Shaping a minibinder against a Bacilli terminase

The surface this binder covers is mostly helical, with lysines and glutamates surrounding a small nonpolar patch. It belongs to a terminase from Bacilli, possibly a single domain of the protein. The binder, 85 residues long, lays a four-stranded sheet across it.

Target sequence: MPKETRNVRKQRLKNDLTAQLKRDGKLQSYWNDLVNDYLTFWEIKEKLKIDIERNGAMVIIKNGSQVFRKRNDAVVEMPKISKRMTDILEVLDIKSTIPDGDDEDDDY

Starting binder: MRLLQFIVYNFDDDDEDLDNALVILIFENDDGSDDTYFQFLFRGDDIELYVQDDDSDDVQEIVLSRREQRRIRRRLLRRARRLAR

Backbone model:
Amino acid sequence: MPKETRNVRKQRLKNDLTAQLKRDGKLQSYWNDLVNDYLTFWEIKEKLKIDIERNGAMVIIKNGSQVFRKRNDAVVEMPKISKRMTDILEVLDIKSTIPDGDDEDDDY
Amino acid sequence: MRLLQFIVYNFDDDDEDLDNALVILIFENDDGSDDTYFQFLFRGDDIELYVQDDDSDDVQEIVLSRREQRRIRRRLLRRARRLAR
Repeated sequence: MPKETRNVRKQRLKNDLTAQLKRDGKLQSYWNDLVNDYLTFWEIKEKLKIDIERNGAMVIIKNGSQVFRKRNDAVVEMPKISKRMTDILEVLDIKSTIPDGDDEDDDY
Repeated sequence: MRLLQFIVYNFDDDDEDLDNALVILIFENDDGSDDTYFQFLFRGDDIELYVQDDDSDDVQEIVLSRREQRRIRRRLLRRARRLAR
């Protein structure tokens, strides 16, 4: 299948969220405002994702003859944006659940 | 620590094996301190690990041995596949 552009993926995501709200009877405008907020964060997340893919987690800074490593700001922001997106999905009652009582990953 | 969130961002659309991906784990600390974020950056055979606390801009890289990377890949891939339905 050809890959969708970001705008097409965004519109599909908007349609999916809006359809879920309609099925849930959440018709007041503030639900739509939350969907728009989610889509704004989603687009920021996509830009951060591309930045991390291209530049990695550390960037090289050259200042004259000096070379040092600096954290890519996108790595700093990525988990924060991800958490905001998950928080919105929880309010919308659309949350992927981590199974309770599952200890099989404890031996890291 | 208790795992709050497990998030997978694939850089390639058809990546089912975490070959080119970013995996984010968010943990709640038992002592009520800020949540801890673990970011695993998968680049082919290499895994880079970055750790930060909530509300901090201070990200620390944790250097992983090849043995640790293999163990982490196996465990994260199993969990990612379990969440995919």

All structures and binding effects here are computed predictions, not experimental measurements. Each round edits the template, meaning the best design so far, and is compared with it.

Problem: What does Y37F do on the binder's third strand?

Solution: It is predicted to be advantageous and enters the template. Tyrosine packs against target P79, while phenylalanine also reaches K80 and K83. Losing the hydroxyl may help the ring settle among the lysines' hydrocarbon stems. Binder D54 gains a salt bridge to target K83, though binder D13 loses one to K3.

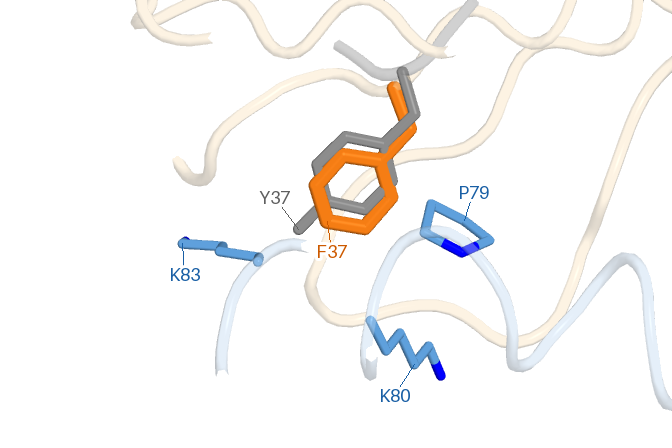
Y37F beside target P79, K80 and K83, with the old side chain gray, the new one orange and target residues blue. Here and below, any dashes link polar atoms that lie close in one sampled model; the text follows the consensus of the predictions, so the two can differ.

Problem: How does Q5H fare on the first strand?

Solution: It outperforms the template in silico and is kept. Glutamine only rests against target T86. Histidine preserves that packing and adds a hydrogen bond to it, plausibly because its ring holds polar atoms in a more fixed arrangement.

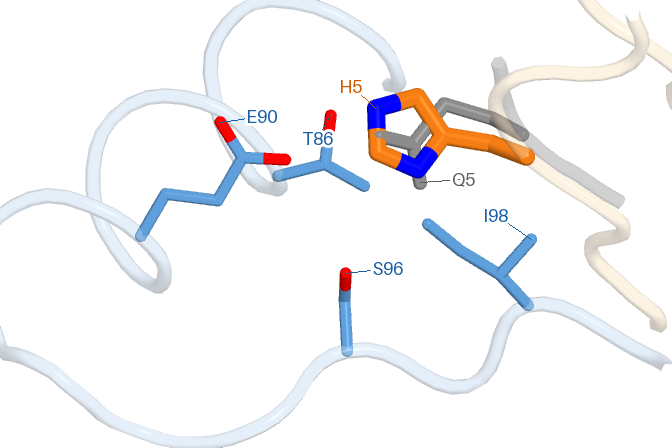
Q5H with target T86, E90, S96 and I98.

Problem: What follows from I24T on the second strand?

Solution: Predicted binding is sharply reduced. Isoleucine sits against target M78 and P79, whereas the threonine variant cannot be placed reliably on the target. A smaller, polar side chain probably suits this greasy patch poorly.

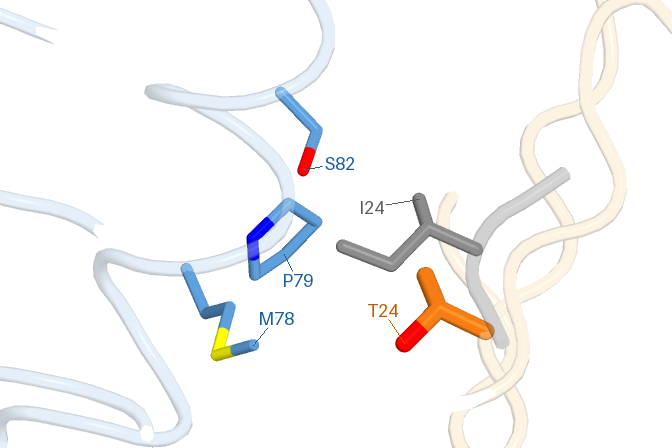
I24T with target M78, P79 and S82.

Problem: What is the effect of Y9L on the first strand?

Solution: It is predicted to be very damaging. Tyrosine touches target K45, K49 and M78 and hydrogen-bonds to S82. Leucine retains only K45 and M78, and binder R43 loses its bond to the target's E53 backbone. The site seems to need tyrosine's reach and hydroxyl.

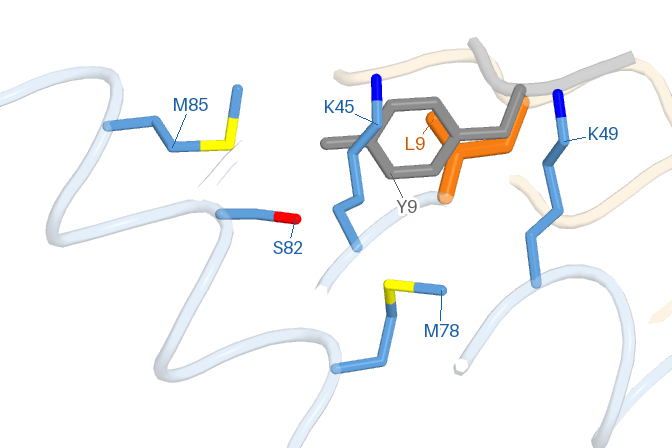
Y9L with target K45, K49, M78, S82 and M85.

Problem: How does R43M on the third strand compare?

Solution: It underperforms in silico. Arginine hydrogen-bonds to the backbone of target I52 and E53 at the end of a helix. Methionine has no donor to offer and finds no lasting contact. New packing between binder L41 and target A57 apparently cannot compensate.

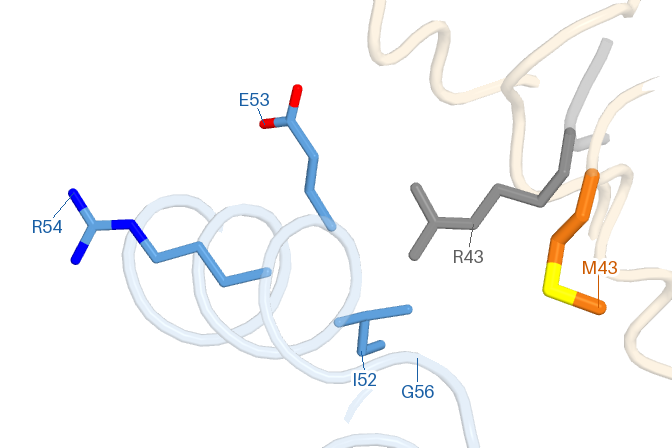
R43M with target I52, E53, R54 and G56.

Problem: What happens with F11W, in the loop after the first strand?

Solution: Predicted binding is essentially unchanged, so the template stays. Both rings lie against target K49 and E53. Tryptophan also touches I52 and hydrogen-bonds to the K49 backbone, but these additions bring no clear benefit.

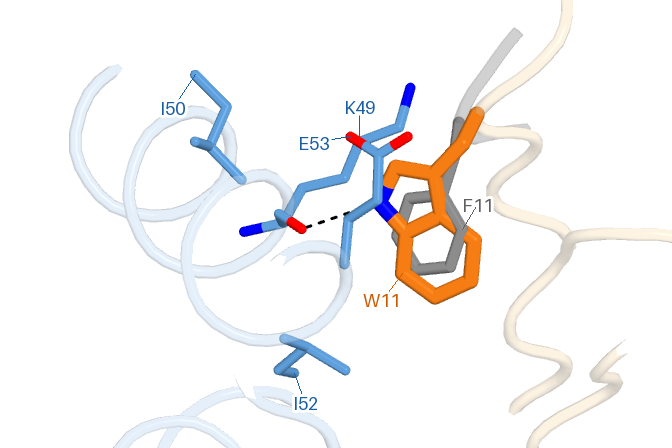
F11W with target K49, I50, I52 and E53.

Problem: What does L49R+Q52M do on the fourth strand?

Solution: Predicted binding is improved, and both edits carry forward. Leucine has no stable partner, but arginine packs against the target's last residue, Y108, and hydrogen-bonds to its backbone. Binder L25 and F27 now meet Y108 too. Methionine trades glutamine's hydrogen bond to the target's V76 backbone for packing on that valine. Neither edit is tested alone, so the credit cannot be divided.

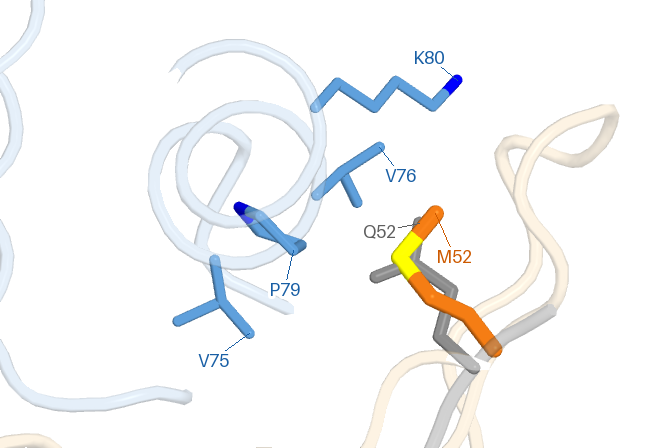
Q52M with target V75, V76, P79 and K80.

Problem: And D53R, on the same strand?

Solution: It is predicted to be advantageous and joins the template. Neither side chain holds a contact with the target. Elsewhere, binder R2 gains contacts with target I98 and D100, and binder L4 with T97. Reversing the charge may make the binder more hospitable to the target's acidic tail, though no direct contact explains the result.

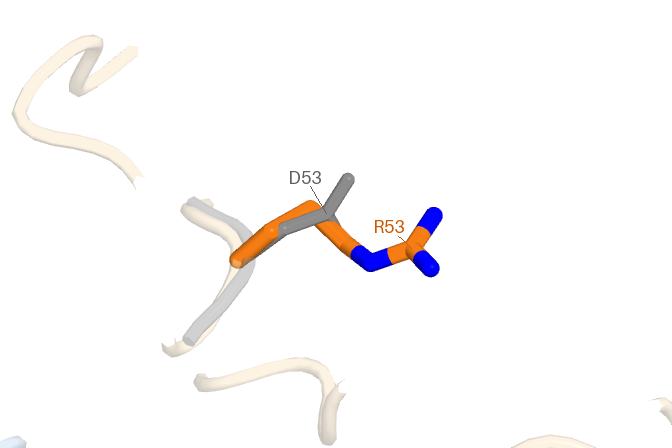
D53R, with no target residue close enough to draw.

Problem: How does F40H on the third strand perform?

Solution: It underperforms badly in silico. Phenylalanine packs against target Y108, and with histidine no trustworthy binding arrangement emerges. The more polar ring may weaken that packing or unsettle the binder's own fold.

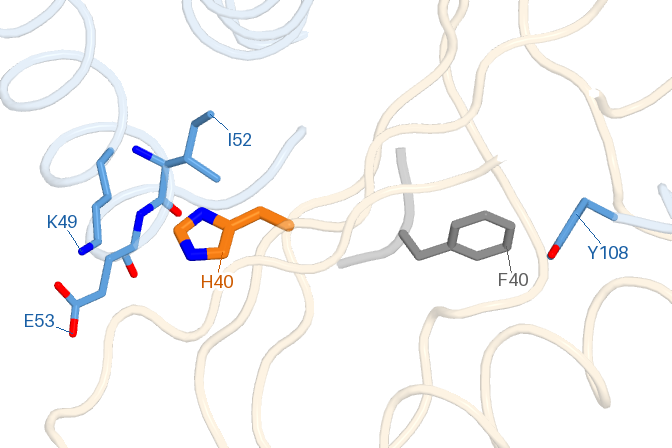
F40H laid onto the template's pose, with target K49, I52, E53 and Y108.

Problem: What does R82N do near the end of the binder's helix?

Solution: It is predicted to be tolerated, with no real gain, and is not adopted. Arginine only grazes target D102 in this template, so asparagine's lack of contact probably costs little.

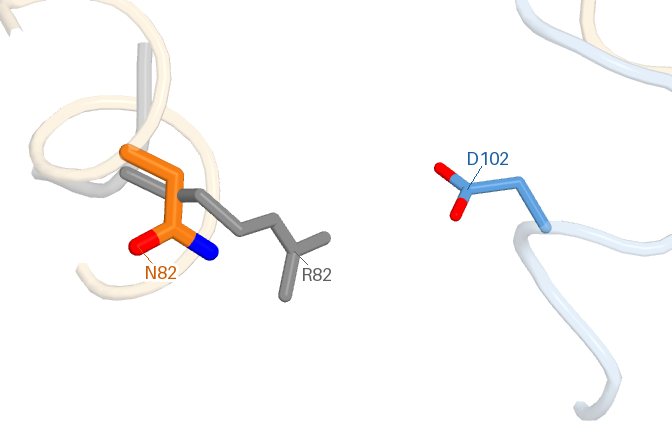
R82N with target D102.

Problem: What comes of F37W+E48D, on the third and fourth strands?

Solution: The pair is predicted to be severely damaging. In the template, F37 nestles against target P79, K80 and K83, and E48 brushes target A57. The variant has no dependable pose. Tryptophan may be too bulky, or aspartate may destabilize its strand, and this round cannot separate the two.

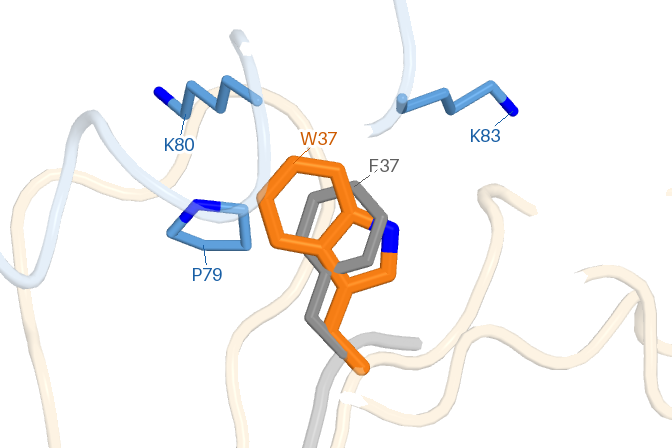
F37W laid onto the template's pose, with target P79, K80 and K83.

Problem: How does L25I fare on the second strand?

Solution: Predicted binding is reduced. Both isomers pack against target Y108, but binder R2 loses target I98 and D100, and binder L3 loses I98. Branching closer to the backbone may shift how the tail lies, although the local contact does not show why.

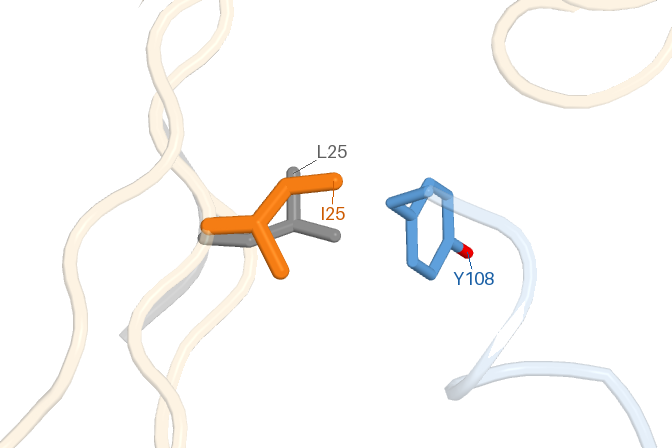
L25I with target Y108.

Problem: What about L4M+H5Q on the first strand?

Solution: The pair underperforms in silico. Leucine packs on target T97 and makes a backbone hydrogen bond with I98, while methionine merely skims I98. Histidine, by now bonded to target E90 and touching T86, K95 and T97, gives way to a glutamine that keeps only T86. This agrees with the earlier preference for histidine, but L4M may contribute too.

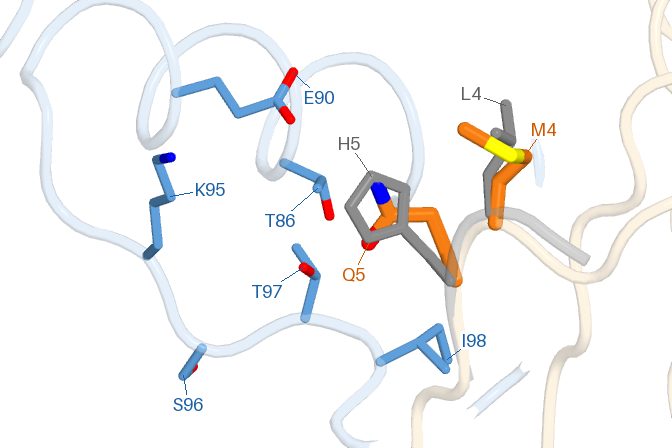
L4M+H5Q with target T86, E90, K95, S96, T97 and I98.

Problem: What does F37S do on the third strand?

Solution: Predicted binding is greatly reduced. Serine hardly reaches target P79 and gives up K80 and K83, while binder R2 and L4 lose contacts with the tail. Together with the earlier variants, this suggests the site prefers a nonpolar ring of phenylalanine's size.

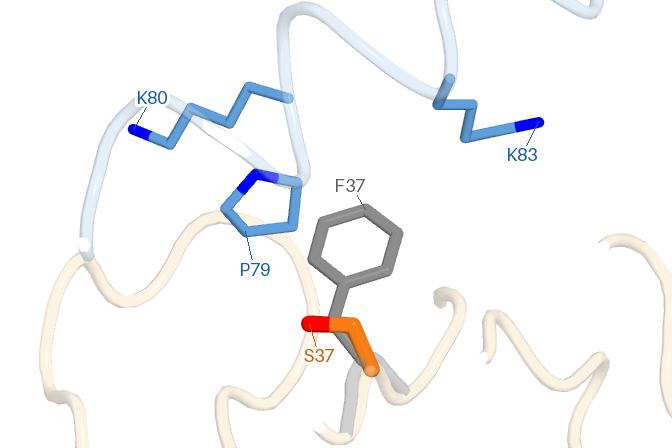
F37S with target P79, K80 and K83.

Problem: What is the result of E48P on the fourth strand?

Solution: It is predicted to be highly damaging. No convincing pose is found, which the loss of glutamate's faint contact with target A57 hardly explains. Proline lacks a backbone NH and probably disrupts the sheet.

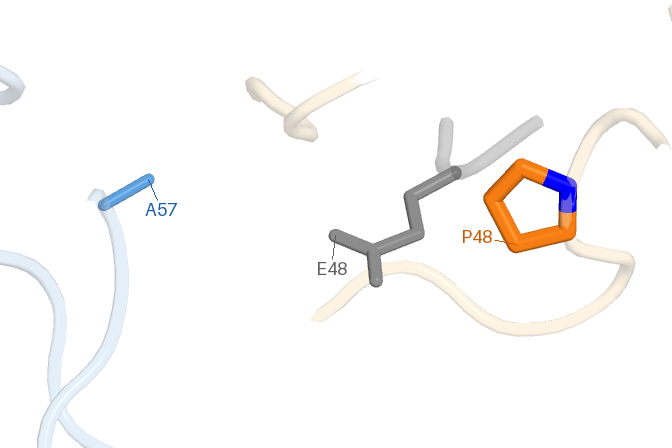
E48P with target A57.

Problem: How does R49M+M52T on that strand compare?

Solution: It underperforms the template in silico. At position 49, methionine loses arginine's hold on target Y108. At 52, threonine only just reaches target P79, where methionine spans V76, P79 and K80. Binder R2 and L3 also lose tail contacts. Either edit could be responsible.

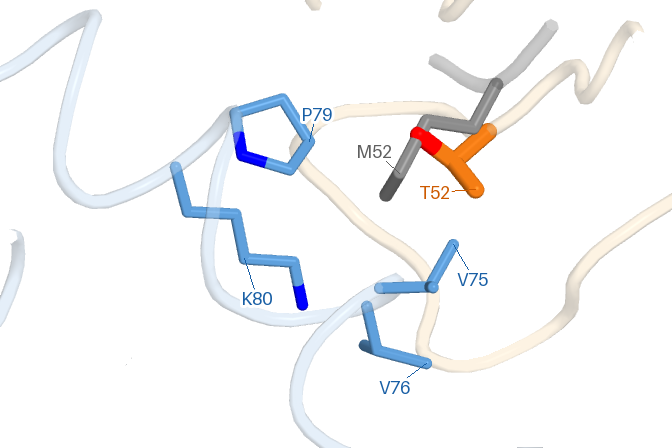
M52T with target V75, V76, P79 and K80.

The best design overall is Q5H+Y37F+L49R+Q52M+D53R. It far outperforms the starting binder in silico, and its interface is predicted with confidence.

Final binder: MRLLHFIVYNFDDDDEDLDNALVILIFENDDGSDDTFFQFLFRGDDIERYVMRDDSDDVQEIVLSRREQRRIRRRLLRRARRLAR

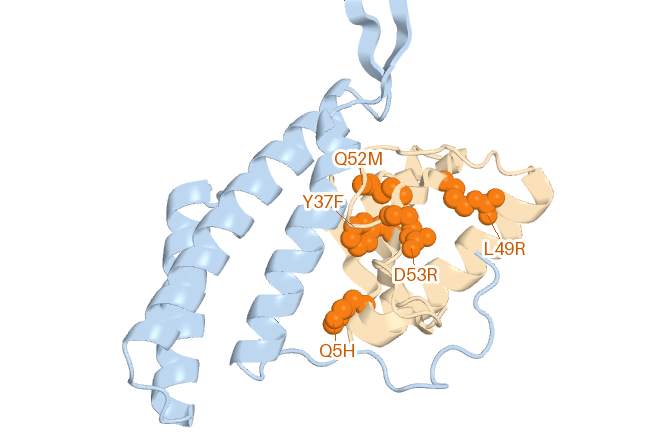
The final complex, with the target pale blue, the binder pale orange and side chains that differ from the start as orange spheres.

The predictions favor a nonpolar center over target M78 and P79, built around binder I24 and F37, with M52 alongside. Around it they favor side chains that combine reach with hydrogen bonding: binder Y9 for target S82, H5 for E90, and R43 for the E53 backbone.

The target's tail provides a further grip. Binder R2 through H5 run along it, while L25, F27, F38, F40 and R49 gather around target Y108. Positive charge appears to suit this region: arginines on the binder's helix at 71, 75 and 79 pair with tail aspartates, and R53 seems to help indirectly. The support for R49 and M52 comes only from paired edits.

Binder positions 11 and 82 each accept the substitution tried. The models argue against small polar residues at 24 and 37, leucine at 9, isoleucine at 25, histidine at 40, methionine at 43, and proline at 48 within the sheet.